Target, a DUF1543 domain-containing protein from Neisseriales (possibly one domain of it): MKLFIIHVGYYDYDIGMYELHSQFLVASDTAAAAKAKVMAKDVFKAKQMHIDGIQEINQVEGYSLSLQPSTQHIENKIYNYSEIKAL

Starting antibody Fv, heavy and light chains: VH: EVQLQQSGPGLVKPSQTLSLTCAISGDSDSGDIVSWNWIRQSPSRGLEWLGRTYYHSKWKNDYAVSVKSRITINPDTSKNQFSLQLNSVTPEDTAVYYCARYSSKFLLGLQIKVQQVWGQGTMVTVSS VL: QAVVTQPASVSGSPGQSITISCTGTSSDVGNYRRFSWYQQHPGKAPKLIIYEVSIRPSGISYRFSGSKSGNTASLTISGLQAEDEANYYCSSSGKYRSFGGGTKVTVL

Structure prediction before any mutation:
Amino acid sequence: MKLFIIHVGYYDYDIGMYELHSQFLVASDTAAAAKAKVMAKDVFKAKQMHIDGIQEINQVEGYSLSLQPSTQHIENKIYNYSEIKAL
Amino acid sequence: EVQLQQSGPGLVKPSQTLSLTCAISGDSDSGDIVSWNWIRQSPSRGLEWLGRTYYHSKWKNDYAVSVKSRITINPDTSKNQFSLQLNSVTPEDTAVYYCARYSSKFLLGLQIKVQQVWGQGTMVTVSS
Amino acid sequence: QAVVTQPASVSGSPGQSITISCTGTSSDVGNYRRFSWYQQHPGKAPKLIIYEVSIRPSGISYRFSGSKSGNTASLTISGLQAEDEANYYCSSSGKYRSFGGGTKVTVL
Repeated sequence: MKLFIIHVGYYDYDIGMYELHSQFLVASDTAAAAKAKVMAKDVFKAKQMHIDGIQEINQVEGYSLSLQPSTQHIENKIYNYSEIKAL
Repeated sequence: EVQLQQSGPGLVKPSQTLSLTCAISGDSDSGDIVSWNWIRQSPSRGLEWLGRTYYHSKWKNDYAVSVKSRITINPDTSKNQFSLQLNSVTPEDTAVYYCARYSSKFLLGLQIKVQQVWGQGTMVTVSS
Repeated sequence: QAVVTQPASVSGSPGQSITISCTGTSSDVGNYRRFSWYQQHPGKAPKLIIYEVSIRPSGISYRFSGSKSGNTASLTISGLQAEDEANYYCSSSGKYRSFGGGTKVTVL
């Protein structure tokens, strides 16, 4: 089980008339499986997204990545601008 | 939890310019991709999207065909506001005017959020 | 230019499901045909309840669902409740946004 970043392009005509770019984080055994997971998402289909890049992330700043299954939900933390400024 | 607060006159004479302001307050998520919209509602035309402004390299506008020759939407980042000007108004421009913030966010692989925040509405009457 | 049409009214009893249709013209096919639904109670601004045909924004009850077949979008309200009595607008989006005429939902 590996970590992938799937880069996508799409248009959101509720926002504006320009191409947007976003990323999905995906846990998968292969790049092909990661691609398939992203293409199956409702939002990918609804926005008619396309994949413009795939990154397999195996090491960050000298640390090797290892993904472990979790039996409980662990919430990801999101910091807003005010919280970032207070760090 | 962004909030929008509208202001501007409720009565405008025919042939004059309608001017409304929408003030933005509260915290947004970092990385929001946003457009700033004006919509109006009347018994005769129902809901009618008038136009938007958004930033991509520079501020850009899209305006509804029906009002394109008369409308201007301007951001004012220094005051955290955006405005509507509609020139040469007639009684057919009588409506409740809404500002709205449309936003989208990608949460680094978790999900894409879509949100719309609407102002409280401003009744504008165009009458002598 | 997207033009969308809705029925003027729909009614149902508490606990039932109702469906509101929204039909666009064939000239609206392609990238400019995306459907959204809005709920509006009297005296209040419209509230987005469905976007991109079928996706609920955060905080919207699972009783609301959307679908599309051809040029017709549908909003379904399951488990109808008194608070669902409101006007409902469909909208198609693109370079220009278009709204339907609205459907008044009455809870009997």

The site included a target loop from D12 to Y18, strand residues Y10, L20 and S22 to L25, and a helix bearing V43, A46 and K47. Heavy-chain S35, R52 and Y54 hydrogen-bonded to the loop's backbone, while CDR-H3 lay against the strands and helix. Light-chain R97 and E52 formed salt bridges with target D14 and K47, respectively. Numbering is sequential along each chain, not by an antibody scheme.

All structures and effects on binding were computed, not measured, and reflect how a structure prediction model scored the interface. Each variant was built on and compared with the working design, the best one up to that point.

## Variant 1: three heavy-chain loops

Heavy-chain D27→T/Y54→R/Y102→G was far inferior to the starting design by the score. No reliable pose emerged. Y54 had rested on target G16 and Y18 and hydrogen-bonded to the M17 backbone, and Y102 had touched target D14, while D27 had no stable contact. Removing two contacting rings may have been the cost, but the mutations were not tested separately.

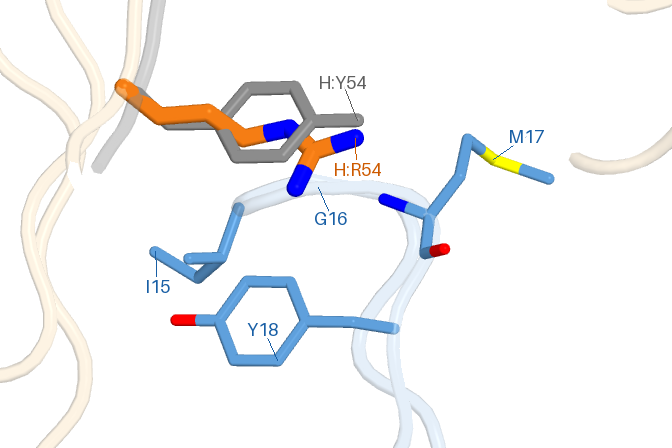
Heavy-chain Y54→R overlaid on the earlier pose near target I15 to Y18, with the old side chain gray, the new one orange and target residues blue. Dashes in these pictures mark polar contacts in a single prediction; a bond that most other predictions lack is treated as absent in the text.

## Variant 2: around the target loop

Heavy-chain Y54→H/S104→K with light-chain R97→H was predicted to be very harmful, leaving the binding mode uncertain. Histidine is shorter than tyrosine and, being mostly neutral, a poor substitute for arginine in the salt bridge to target D14. Lysine also put a charge where serine had met the hydrophobic target I15. Any of these could have contributed.

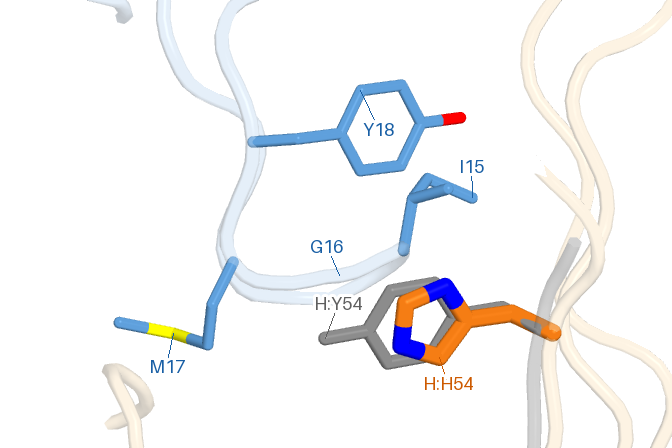
Heavy-chain Y54→H overlaid on the earlier pose beside target I15, G16, M17 and Y18.

## Variant 3: CDR-H2 and the light chain

Heavy-chain H56→W with light-chain R34→E/S93→N was predicted to be harmless but no better. Tryptophan sat against target Y18 as histidine had. Glutamate gave up arginine's faint contacts, while asparagine reached target Y13 and hydrogen-bonded to D14. Further contacts appeared elsewhere, yet a busier interface brought no advantage, and the working design was kept.

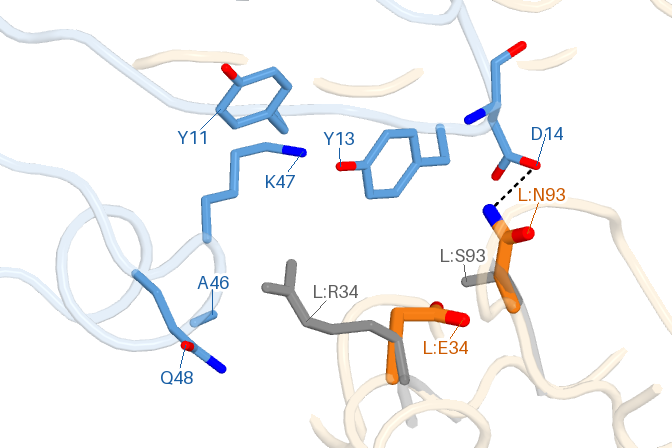
Light-chain R34→E/S93→N with target Y11, Y13, D14 and A46 to Q48.

## Variant 4: heavy-chain position 60

The score did not distinguish heavy-chain K60→H from the working design. Neither side chain at this CDR-H2 position made lasting contact with the target, which probably explains the indifference.

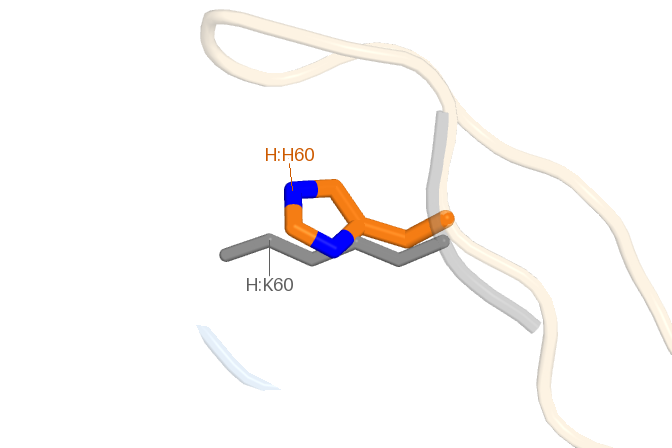
Heavy-chain K60→H, with no target residue near enough to draw.

## Variant 5: heavy-chain position 35

On its own, heavy-chain S35→M was predicted to do severe harm. Serine, in CDR-H1, had hydrogen-bonded to the backbone of target D14 and nestled against I15. With methionine the complex could not be modelled confidently, suggesting too little room for a longer side chain, which also lacked the hydroxyl.

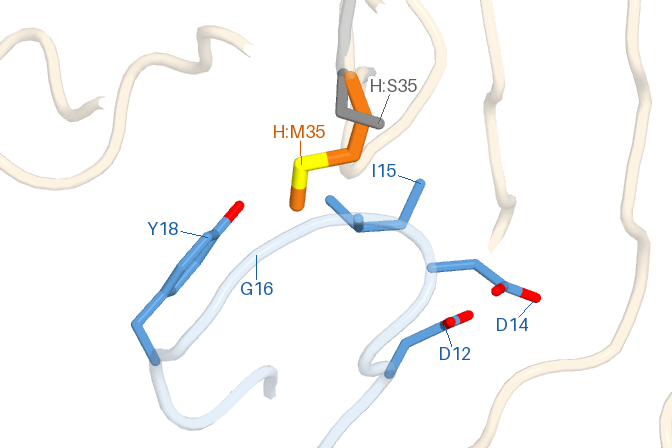
Heavy-chain S35→M overlaid on the earlier pose among target D12, D14, I15, G16 and Y18.

## Variant 6: heavy-chain positions 54 and 105

Heavy-chain Y54→W/K105→R came out inferior by the score, without a dependable pose. K105 had not engaged the target, and arginine preserved its charge, so suspicion fell on position 54. Tryptophan is aromatic too, but its broader ring and differently placed donor may not have reproduced tyrosine's fit against target G16 to Y18.

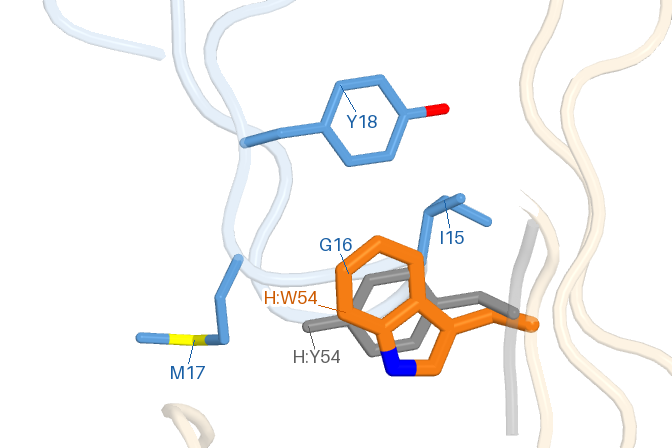
Heavy-chain Y54→W next to target I15, G16, M17 and Y18.

## Variant 7: CDR-H1 and CDR-H3

Heavy-chain D27→G/L110→F/I112→F left the score essentially unchanged. Position 27 stayed clear of the target, and F110 only grazed target N76. F112 kept isoleucine's contacts with target V43 and K47 and added Y10 and M49. That patch apparently had room for a ring, though the combination earned nothing and was dropped.

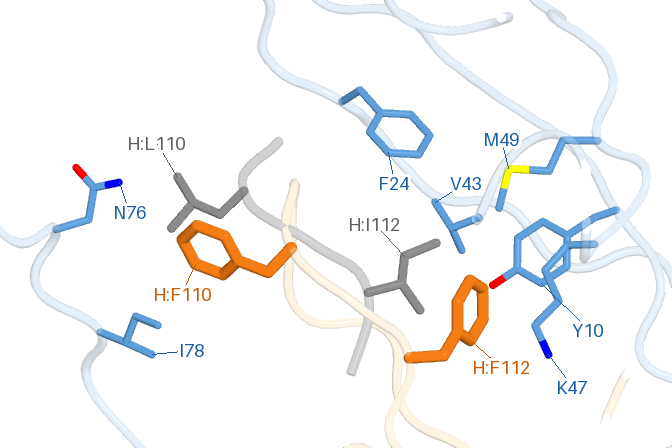
Heavy-chain L110→F/I112→F with target Y10, F24, V43, K47, M49, N76 and I78.

## Variant 8: heavy-chain position 105

Heavy-chain K105→F was predicted to be neither helpful nor harmful. Lysine had no steady partner, and phenylalanine merely brushed target I78, probably burying too little surface to matter. Heavy-chain D27 gained a hydrogen bond to target S82 and heavy-chain F106 reached target M49, also without benefit.

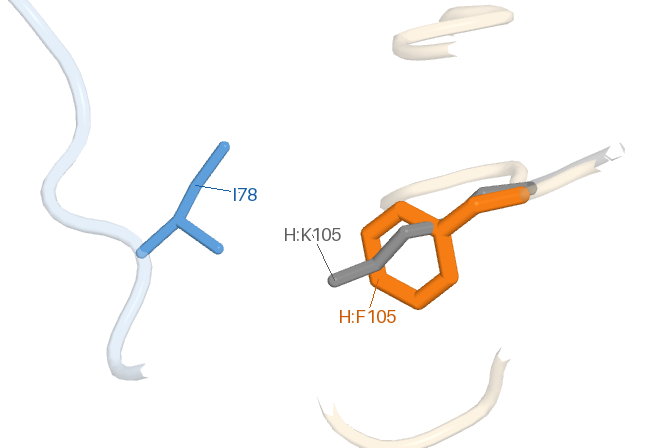
Heavy-chain K105→F beside target I78.

## Variant 9: heavy-chain positions 34 and 52

By the score, heavy-chain V34→M/R52→V was inferior, and its placement on the target was unresolved. V34 had only skimmed target I15, whereas R52 had hydrogen-bonded to the Y13 backbone and lain against G16. Valine has neither arginine's reach nor its donors, a plausible cause, although the larger methionine could also have interfered.

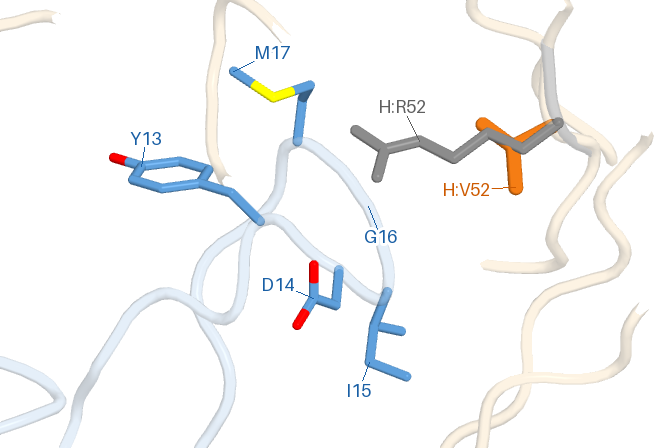
Heavy-chain R52→V overlaid on the earlier pose along target Y13 to M17.

## Variant 10: position 35 again

Heavy-chain S35→F was far inferior by the score. Like methionine, phenylalanine left no credible pose in place of serine's contacts with target D14 and I15. Two isolated substitutions now suggested that this spot needed a small side chain, perhaps a polar one, despite its hydrophobic neighbour.

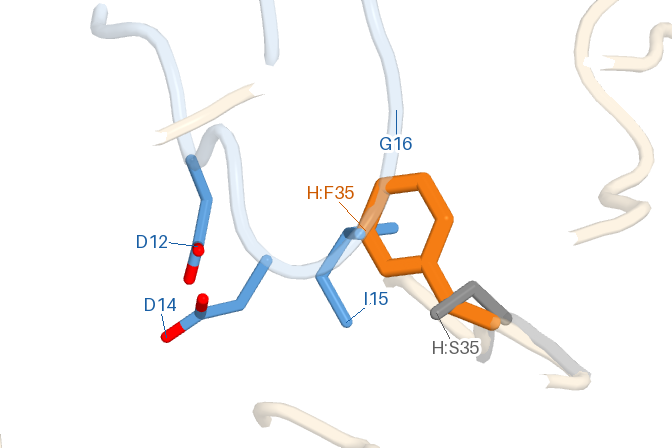
Heavy-chain S35→F overlaid on the earlier pose near target D12, D14, I15 and G16.

## Variant 11: three charged residues

Heavy-chain R52→L with light-chain R34→G/E52→S was predicted to be strongly harmful. The model found no convincing arrangement. Leucine could not supply arginine's hydrogen bond to the target Y13 backbone, and serine could not replace glutamate's salt bridge to target K47. Either loss might have mattered; light-chain R34 seemed less important, having been replaced harmlessly in variant 3.

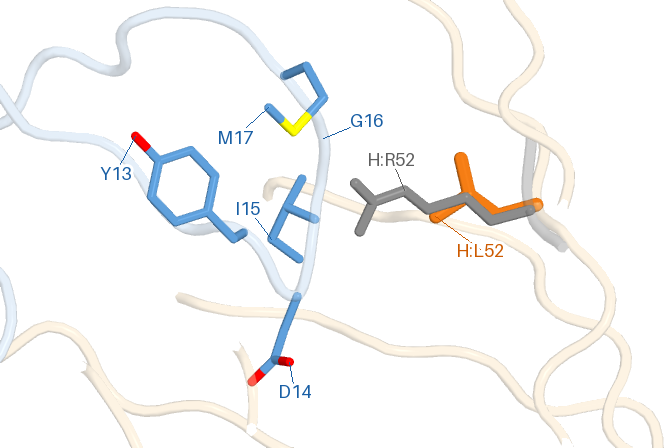
Heavy-chain R52→L overlaid on the earlier pose along target Y13 to M17.

## Variant 12: light-chain position 31

For light-chain N31→K, the prediction was no real change. Both residues made only glancing contact with target Q48, so the added charge in CDR-L1 had no evident partner. The starting sequence remained the working design.

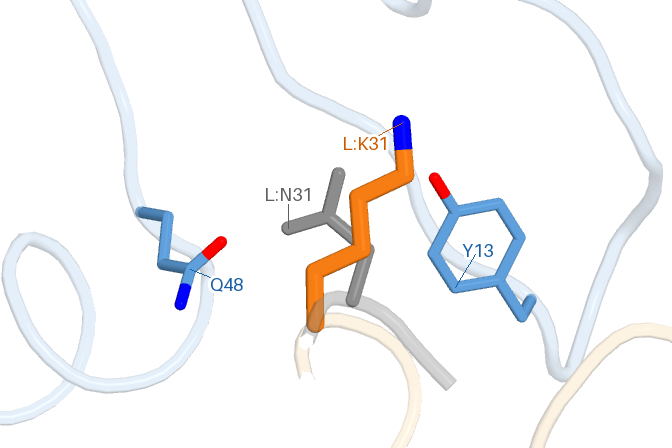
Light-chain N31→K with target Y13 and Q48.

## Variant 13: heavy-chain position 110

Heavy-chain L110→N was superior by the score and became the working design. Leucine had found no stable contact, but asparagine settled against target F24 and hydrogen-bonded to the L25 backbone. A smaller, polar residue may have let this part of CDR-H3 approach the strand more closely than leucine or phenylalanine had.

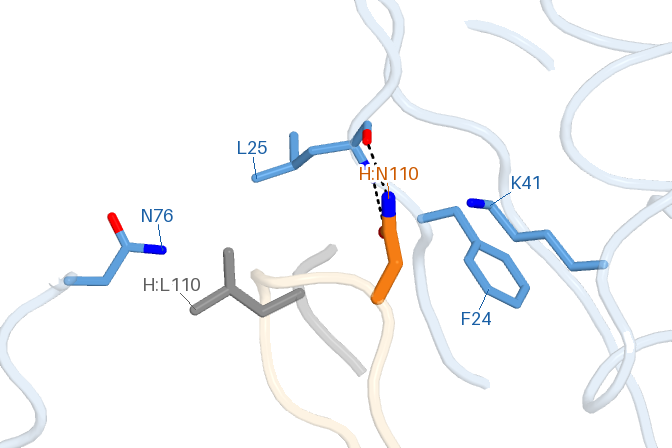
Heavy-chain L110→N among target F24, L25, K41 and N76.

## Variant 14: heavy-chain positions 102 and 104

Heavy-chain Y102→R/S104→L was predicted to be helpful, and both mutations were carried forward. Tyrosine had simply leaned on target D14; arginine formed a salt bridge with it and also contacted I15. Serine had by now only slight contact with target D12 and I15, whereas leucine packed against Y10 and I15. Light-chain S93 also gained a hydrogen bond to target D14.

Pairing the acid with a positive charge and covering hydrophobic residues with leucine both made chemical sense, though their shares were unknown. The glycine and lysine tried earlier at these respective positions offered neither.

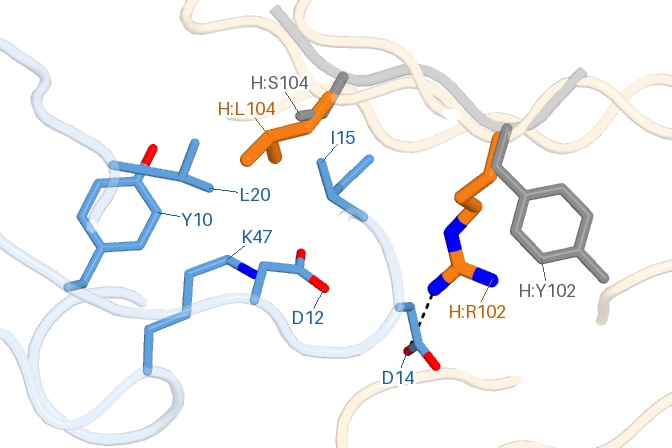
Heavy-chain Y102→R/S104→L with target Y10, D12, D14, I15, L20 and K47.

## Variant 15: CDR-H3 and CDR-L2

Heavy-chain F106→I/N110→G with light-chain I55→R proved far superior by the score and became the working design. Phenylalanine had contacted target Y10, S22, F24 and M49; isoleucine kept Y10 and F24 and exchanged the others for V43. Glycine surrendered asparagine's hydrogen bond to the target L25 backbone, but heavy-chain L108 now bonded to L25, backbone to backbone. Light-chain R55 only brushed target D42, V43 and A46.

Elsewhere, heavy-chain S30 gained contact with target Y81, heavy-chain L104 shifted from target Y10 to D12, and heavy-chain S35 lost its bond to the target D14 backbone. The smaller CDR-H3 residues may have let the loop reseat along the strand, but no single mutation could be credited.

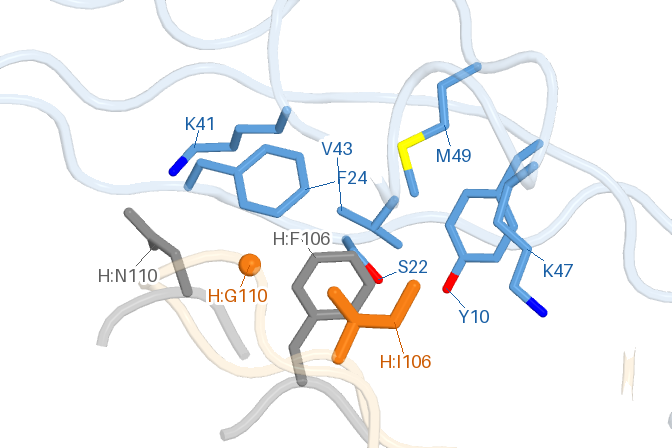
Heavy-chain F106→I/N110→G with target Y10, S22, F24, K41, V43, K47 and M49.

## Variant 16: heavy-chain position 109

Heavy-chain G109→T was predicted to be harmless, with no gain, so glycine stayed. Both residues hydrogen-bonded to target K41 through their own backbone, which likely explains why adding a modest side chain mattered little.

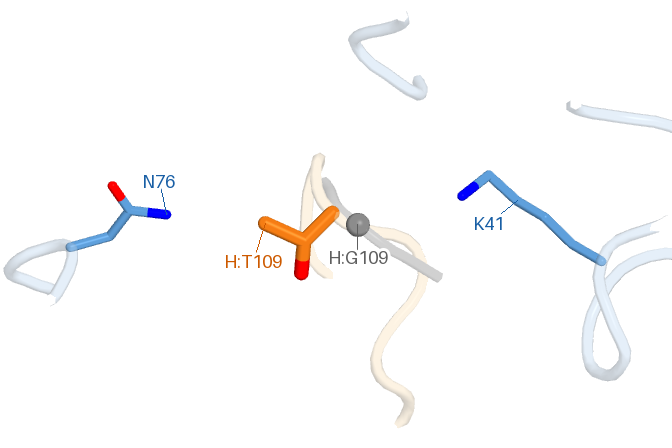
Heavy-chain G109→T near target K41 and N76.

## Variant 17: heavy-chain position 28

The single mutation heavy-chain S28→L was predicted to be very harmful. Serine had lightly touched target N80 and Y81, and leucine held no contact. Neighbouring heavy-chain D27 and S30 lost their hydrogen bonds to target S82 and the Y79 backbone, respectively, and CDR-H3 contacts shifted. The bulkier residue probably disturbed the shape of CDR-H1, so a residue with little direct contact could still matter.

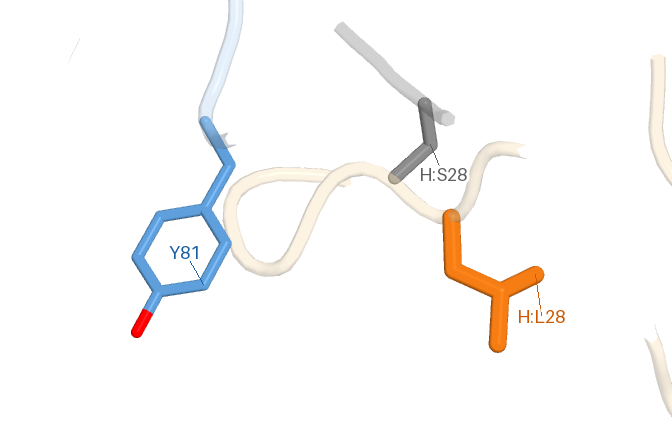
Heavy-chain S28→L beside target Y81.

## Variant 18: heavy-chain positions 33 and 60

Heavy-chain I33→V/K60→H scored about level with the working design and was not adopted. Valine preserved isoleucine's hydrophobic contact with target L20, and position 60 again stayed away from the target. Heavy-chain S35 regained its bond to the target D14 backbone while heavy-chain R102 lost touch with target I15, with no net effect.

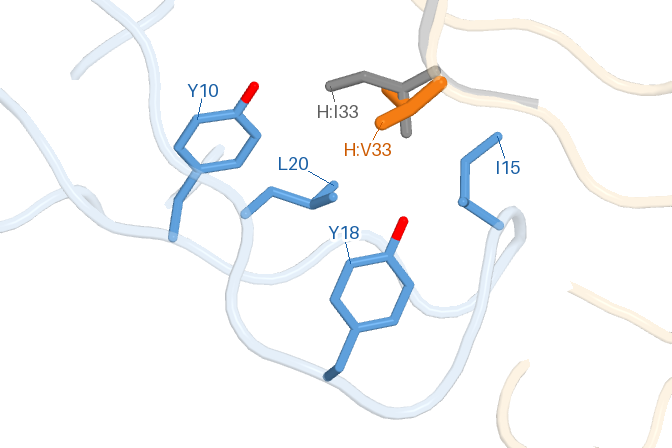
Heavy-chain I33→V with target Y10, I15, Y18 and L20.

## The resulting design

The best design was variant 15: VH: EVQLQQSGPGLVKPSQTLSLTCAISGDSDSGDIVSWNWIRQSPSRGLEWLGRTYYHSKWKNDYAVSVKSRITINPDTSKNQFSLQLNSVTPEDTAVYYCARRSLKILLGGQIKVQQVWGQGTMVTVSS VL: QAVVTQPASVSGSPGQSITISCTGTSSDVGNYRRFSWYQQHPGKAPKLIIYEVSRRPSGISYRFSGSKSGNTASLTISGLQAEDEANYYCSSSGKYRSFGGGTKVTVL

It differed from the start by heavy-chain Y102→R/S104→L/F106→I/L110→G and light-chain I55→R. It was far superior by the score, and its interface was predicted with confidence.

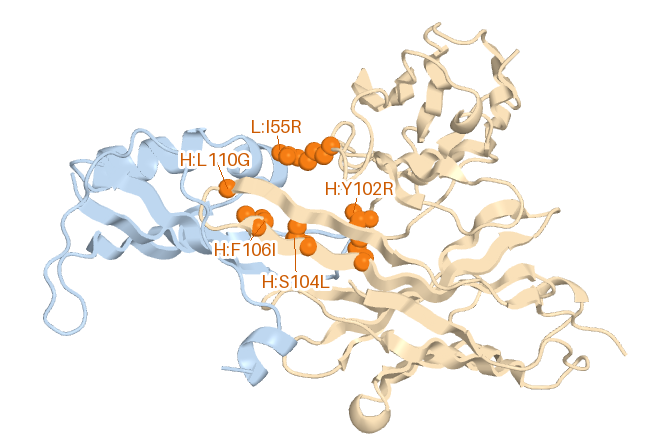
The final complex, with the target pale blue, the binder pale orange and side chains that differ from the start as orange spheres.

## What the target wants

At the target's D12 to Y18 loop, the predictions favored backbone hydrogen bonds from a small heavy-chain S35, a long R52 and an aromatic Y54. Target D14 was best served by positive charges from heavy-chain R102 and light-chain R97, plus a hydrogen bond from light-chain S93. Light-chain E52 supplied the negative partner for target K47.

Across target Y10, I15, L20, F24, L25 and V43, the favored design used aliphatic side chains at heavy-chain 33, 104, 106, 108 and 112. It combined these with glycine at heavy-chain 110 and a backbone bond from L108 to the target strand. Light-chain R55 came with the largest gain, but its own role was unclear.

The clearest things to avoid, by these predictions, were bulky hydrophobic residues at heavy-chain 35 and 28. Every variant replacing heavy-chain R52 or Y54 also fared worse, though always alongside other mutations. The changes tried at heavy-chain 60 and light-chain 31, and phenylalanine at heavy-chain 105, brought nothing, and extra contacts alone did not ensure better predicted binding.